Interviewer: The target is a carrier domain-containing protein from Cyanophyceae: MDNFTIKEIESWLVSQLAEYLKVNSGEIEVSEPFARYIMDSSVAVSLTEKLGKWLGVELEPTLFWEYPTIAQVAQYLESFDCNLEDFAF

The starting minibinder is: MSEEARRREIRRLIRHFERIERNMRANARRDAARVLRAGGPDAEREVARIYAESERFIASLLEYVVNRIRAA

Designer: Every structure and binding outcome here comes from computation, not measurement.

Interviewer: Binder E63, on helix 2, grazes target S41. Does E63V weaken binding?

Designer: No, predicted binding looks unaffected. Valine also just brushes S41, and the starting design remains our reference.

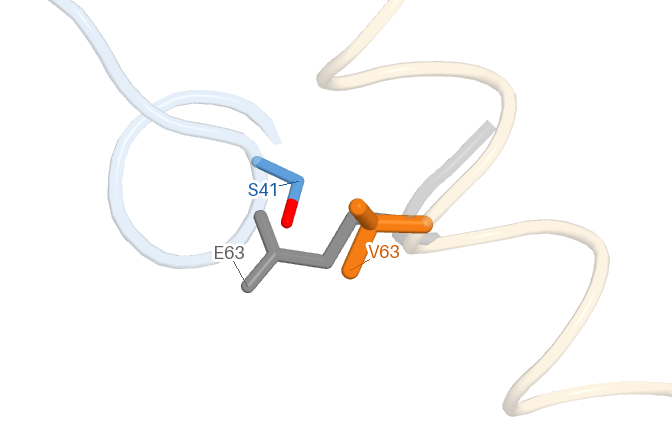
E63V beside target S41, with the old side chain gray, the new one orange and target residues blue. Throughout, dashed lines are the polar contacts of just the one model drawn; the discussion ignores those that don't recur across predictions.

Interviewer: Binder S54, on helix 2, skims target A35. Does S54V weaken or strengthen the association?

Designer: Neither, by prediction. Valine makes equally marginal contact, so the reference stays.

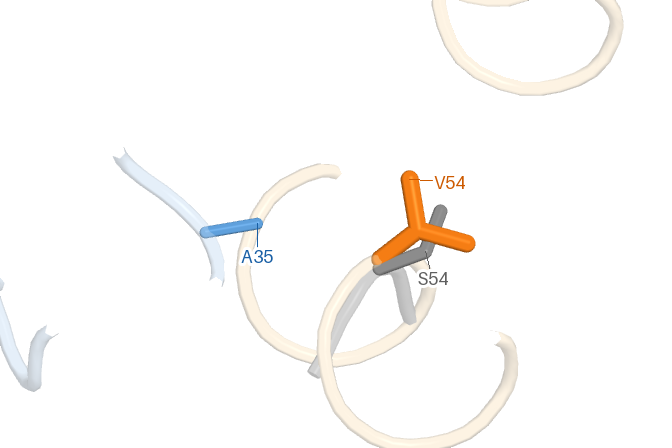
S54V beside target A35.

Interviewer: On helix 2, binder E63 grazes target S41, while Y64 rests against target V45, P61 and T62. How does E63D+Y64K affect the thermodynamic favorability of binding?

Designer: It is predicted to fall steeply, and the candidate cannot be placed reliably. Losing the aromatic ring may be responsible, but this pair cannot separate the substitutions.

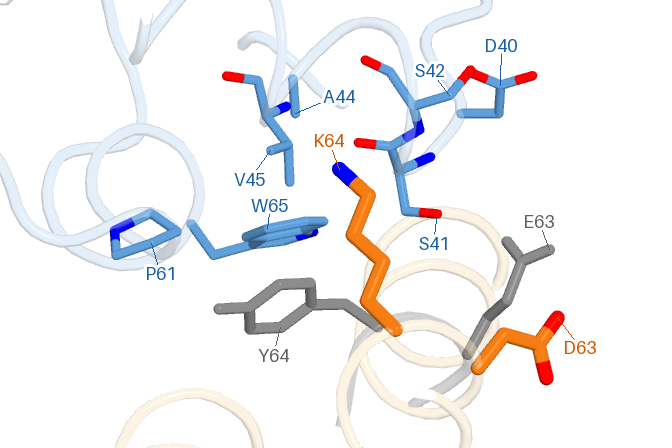
E63D+Y64K laid onto the earlier pose, near target S41, V45, P61 and W65.

Interviewer: Binder F57, on helix 2, nestles among target F34, A35, F64 and W65, and its backbone hydrogen-bonds to W65. Does F57Y hurt binding?

Designer: No, it is predicted to help, and becomes the reference. Tyrosine keeps those contacts and adds a hydrogen bond to the target's F64 backbone. Its hydroxyl probably anchors a ring that already fits.

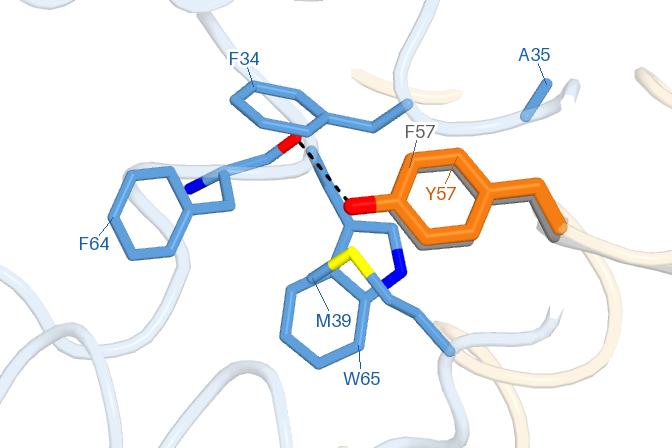
F57Y among target F34, A35, F64 and W65.

Interviewer: Y57W replaces that tyrosine, with its packing and hydrogen bonds. Is this candidate a poorer binder than the reference?

Designer: Yes, poorer as modelled. Tryptophan keeps those interactions and reaches target M39, but binder I20, R49 and E63 lose contacts with target T62, R36 and S41, respectively. The larger ring may nudge the helices out of position.

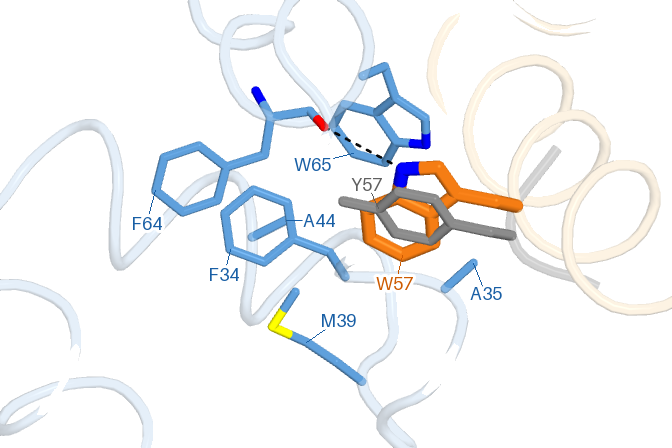
Y57W among target F34, A35, M39, F64 and W65.

Interviewer: Binder Y64 now lies against target V45, P61, T62 and W65. Does Y64D weaken binding?

Designer: Yes, severely in the prediction, leaving no trustworthy pose to inspect. A short, charged aspartate presumably cannot cover this largely nonpolar patch.

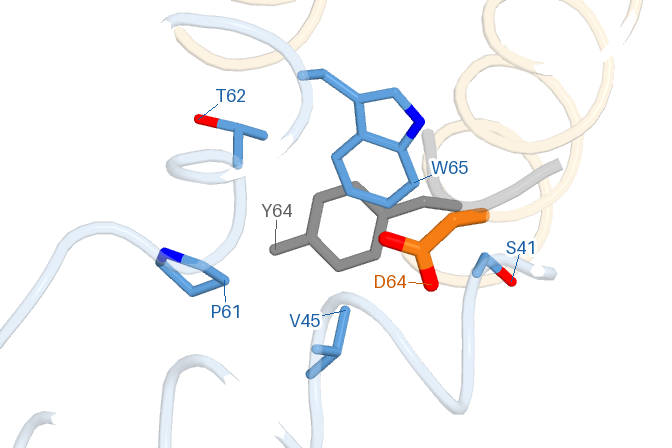
Y64D laid onto the earlier pose, near target V45, P61, T62 and W65.

Interviewer: Y64R gives the same patch a longer side chain. Does it weaken or strengthen the association?

Designer: It greatly weakens the computed association, and the placement is again uncertain. With either charge faring badly, the patch seems to prefer an uncharged ring.

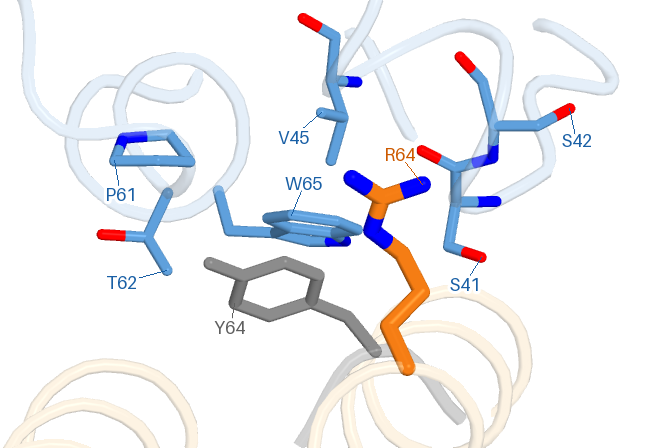
Y64R laid onto the earlier pose, near target V45, P61, T62 and W65.

Interviewer: Binder R12, on helix 1, forms a salt bridge with target E60. How does R12I affect the favorability of binding?

Designer: It is about the same by prediction, so R12 stays. Isoleucine finds no lasting contact, and binder R56 loses a hydrogen bond to the target's A35 backbone. These polar links may add little because water competes for them.

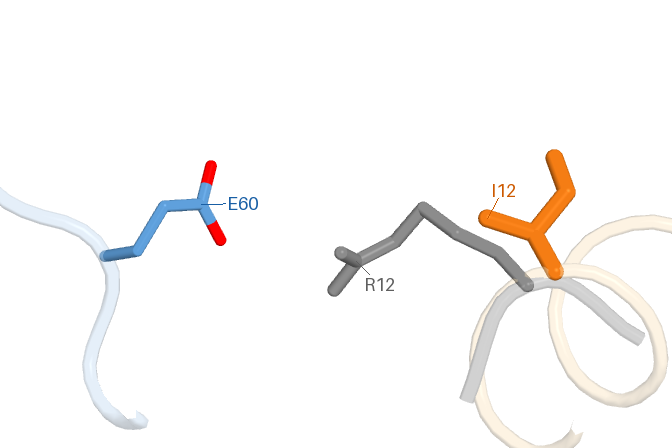
R12I near target E60.

Interviewer: Binder E53, on helix 2, touches target A35 and R36, forming a salt bridge with the latter. Does E53L hurt binding?

Designer: Yes, predicted binding suffers badly. Leucine retains only A35, and binder R49 also stops resting against R36. The acid probably helps offset the charges of those neighboring arginines.

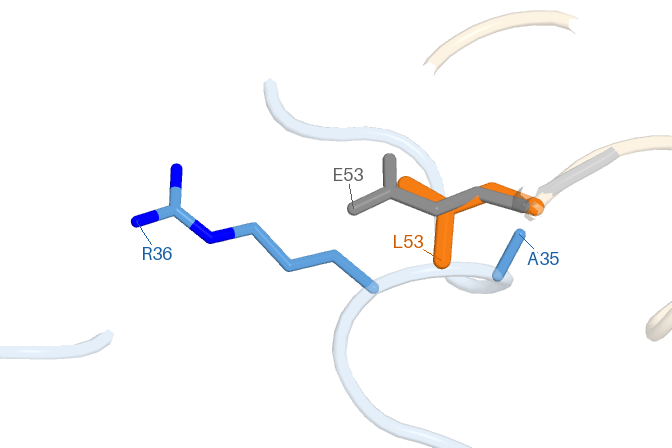
E53L beside target A35 and R36.

Interviewer: Binder I20, on helix 1, presses against target T62, W65 and E66. Is the I20S candidate a poorer binder than the reference?

Designer: Yes, it is expected to be far poorer. Serine merely grazes E66. Binder H16 gains contact with that glutamate, while binder E63 loses its hydrogen bond to target S41. Serine is likely too small and polar to cover W65.

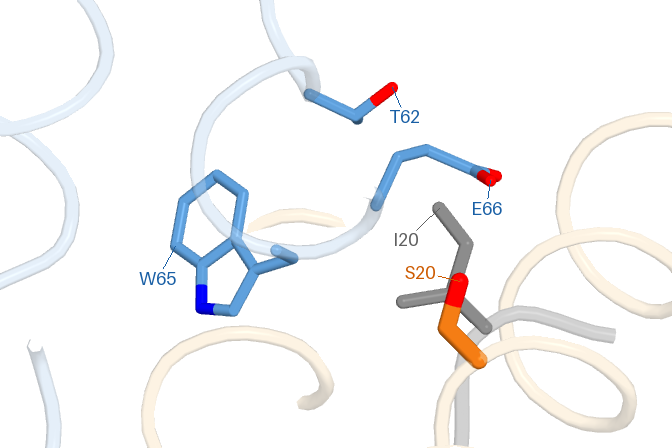
I20S beside target T62, W65 and E66.

Interviewer: Binder Y57 sits among target F34, A35, F64 and W65. Does Y57Q weaken binding?

Designer: Yes, the predicted loss is large. Glutamine keeps only the A35 contact and the backbone hydrogen bond to W65. A flexible amide apparently cannot replace a broad ring in this aromatic pocket.

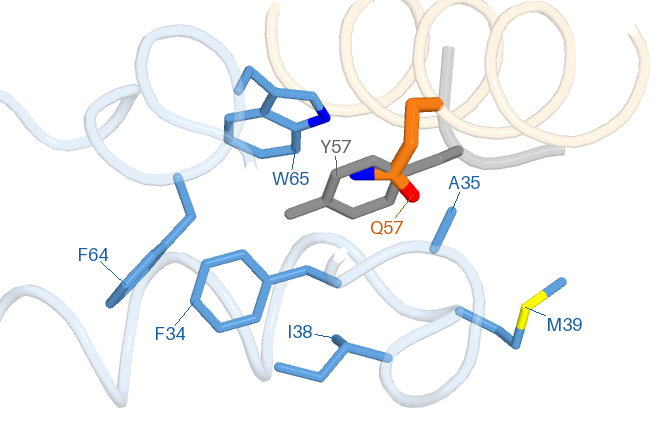
Y57Q among target F34, A35, F64 and W65.

Interviewer: Does Y57R, replacing the same pocket-filling ring, weaken or strengthen the association?

Designer: It sharply weakens the modelled association. The binder shifts, with arginine lying against target P68. Binder N23 and L61 gain contacts, but I20, R49 and E53 lose their packing against target W65, R36 and A35, respectively. Burying a charge in the pocket is probably too costly.

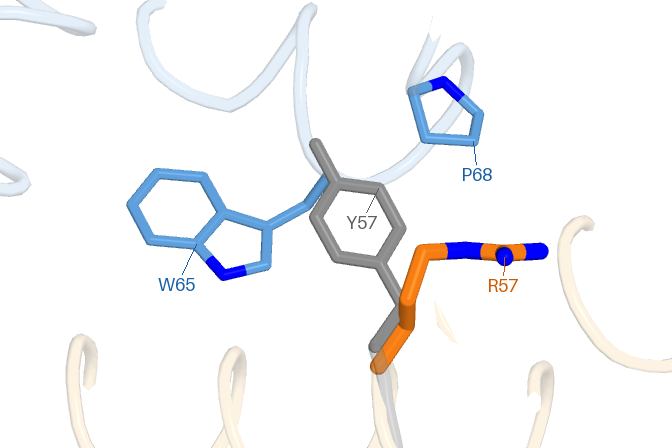
Y57R near target W65 and P68, with the old binder laid onto the new pose.

Interviewer: Binder M24, on helix 1, touches target W65, while E53 meets target A35 and R36. How does M24L+E53D affect the favorability of binding?

Designer: It goes up in the prediction, making this the reference. Leucine settles against target P68, and aspartate keeps the A35 contact and R36 salt bridge. Binder E46 also pairs with R36, while I20 leaves target T62. Better charge pairing or leucine's fit could explain the gain, but neither substitution can take sole credit.

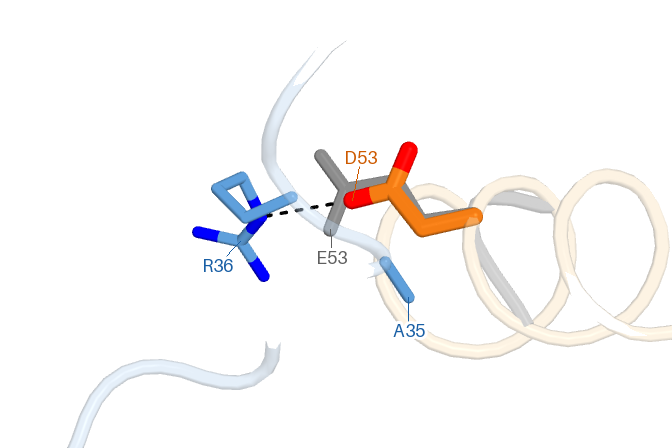
E53D beside target A35 and R36.

Interviewer: Binder E63 hydrogen-bonds to target S41 in this reference. Does E63D alone hurt binding?

Designer: No, predicted binding is essentially unchanged, so E63 stays. Aspartate preserves the bond. That points to Y64K as the trouble in the earlier pair, although the reference has since changed.

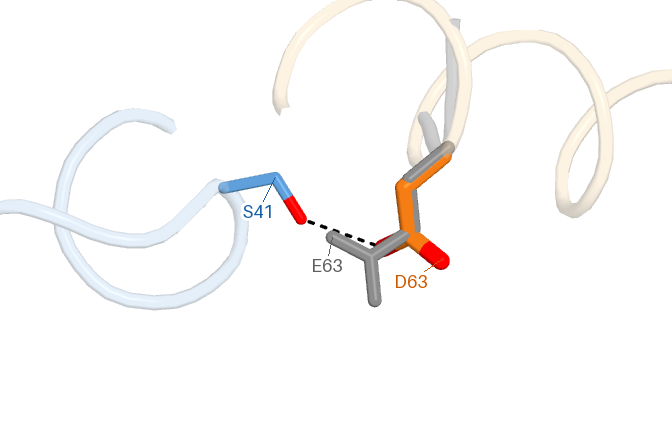
E63D beside target S41.

Interviewer: Binder E18, on helix 1, has no persistent target contact. Is the E18L candidate a poorer binder than the reference?

Designer: No, it is predicted to be equivalent, and is not carried forward. Leucine finds no partner either, presumably because this position lies outside the interface.

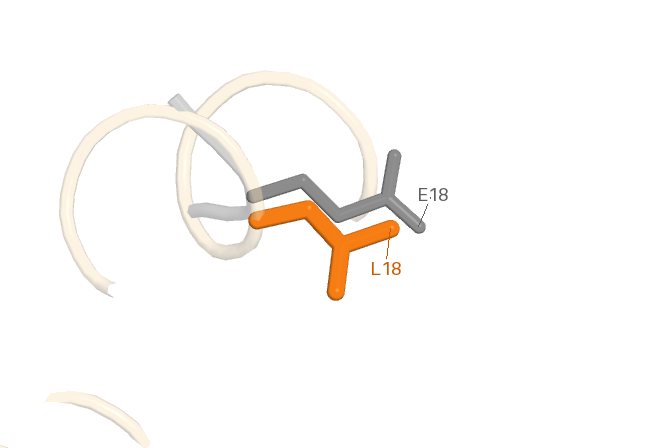
E18L, with no target residue close enough to draw.

Interviewer: Binder H16, on helix 1, now touches and hydrogen-bonds to target T62 and E66. Does H16A weaken binding?

Designer: No, it strengthens predicted binding and joins the reference. Alanine makes no stable target contact, while binder S60 gains packing against target D40. The contacts don't readily explain the improvement, though removing histidine may let the binder settle more comfortably.

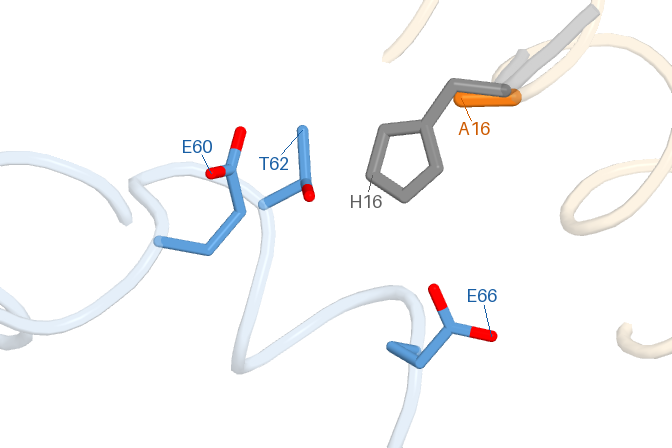
H16A near target E60, T62 and E66.

Interviewer: Binder L61, on helix 2, leans on target W65. Does L61M weaken or strengthen the association?

Designer: Neither, as computed, so leucine stays. Methionine keeps W65 and also reaches target T62, suggesting that either nonpolar side chain covers the tryptophan adequately.

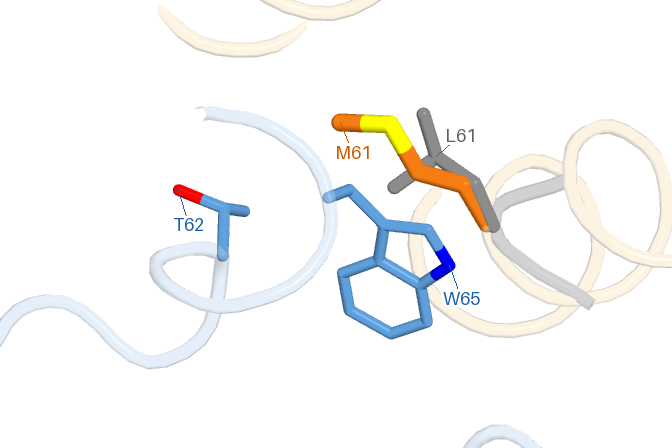
L61M beside target T62 and W65.

Interviewer: Binder I20 still contacts target W65 and E66. How does I20V affect the favorability of binding?

Designer: It is predicted to go down. Valine touches the same residues but is one carbon smaller, so it probably fits less snugly. That agrees with serine's larger loss.

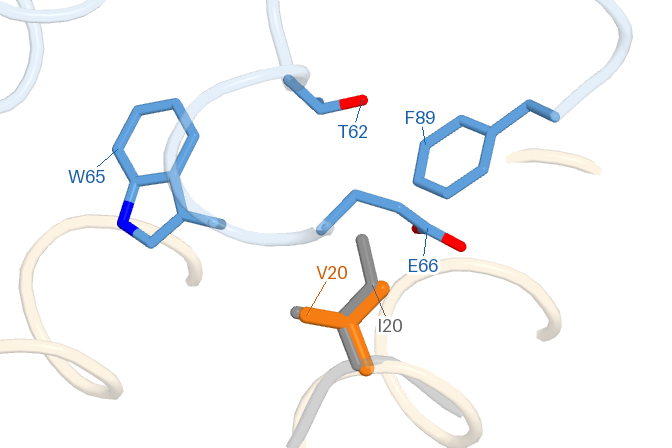
I20V near target T62, W65 and E66.

Interviewer: Which design comes out best overall?

Designer: The one carrying H16A+M24L+E53D+F57Y. It is predicted to bind far better than the start, with a confidently modelled interface: MSEEARRREIRRLIRAFERIERNLRANARRDAARVLRAGGPDAEREVARIYADSERYIASLLEYVVNRIRAA

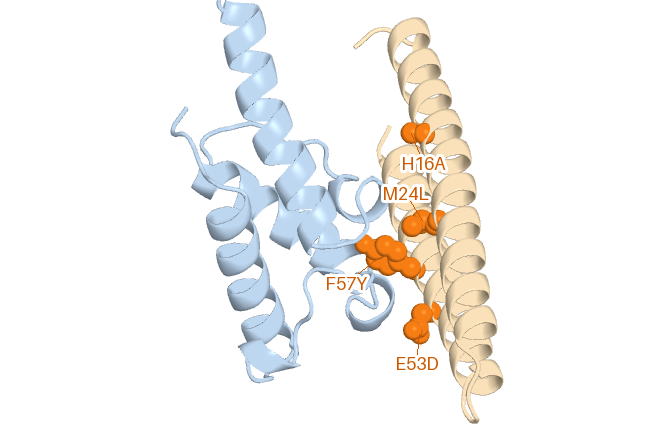
The final complex, with the target pale blue, the binder pale orange and side chains that differ from the start as orange spheres.

Interviewer: What does this target want from a binder?

Designer: The predictions favor aromatic anchors on helix 2. At binder position 57, tyrosine does best, filling the pocket of target F34, A35, F64 and W65 while hydrogen-bonding to the backbone there. Binder Y64 covers target V45, P61, T62 and W65. Aliphatic side chains complete the cover of W65, with isoleucine at binder position 20 and leucine or methionine at 61.

They also favor an acid at binder position 53, facing target R36, with aspartate doing well alongside leucine at 24. Alanine is preferred to histidine at 16, whereas the single substitutions at 12, 18, 54 and 63 matter little.

To preserve predicted binding, avoid charge at binder position 64, smaller side chains at 20, a nonpolar replacement at 53, and either removing the ring at 57 or enlarging it to tryptophan.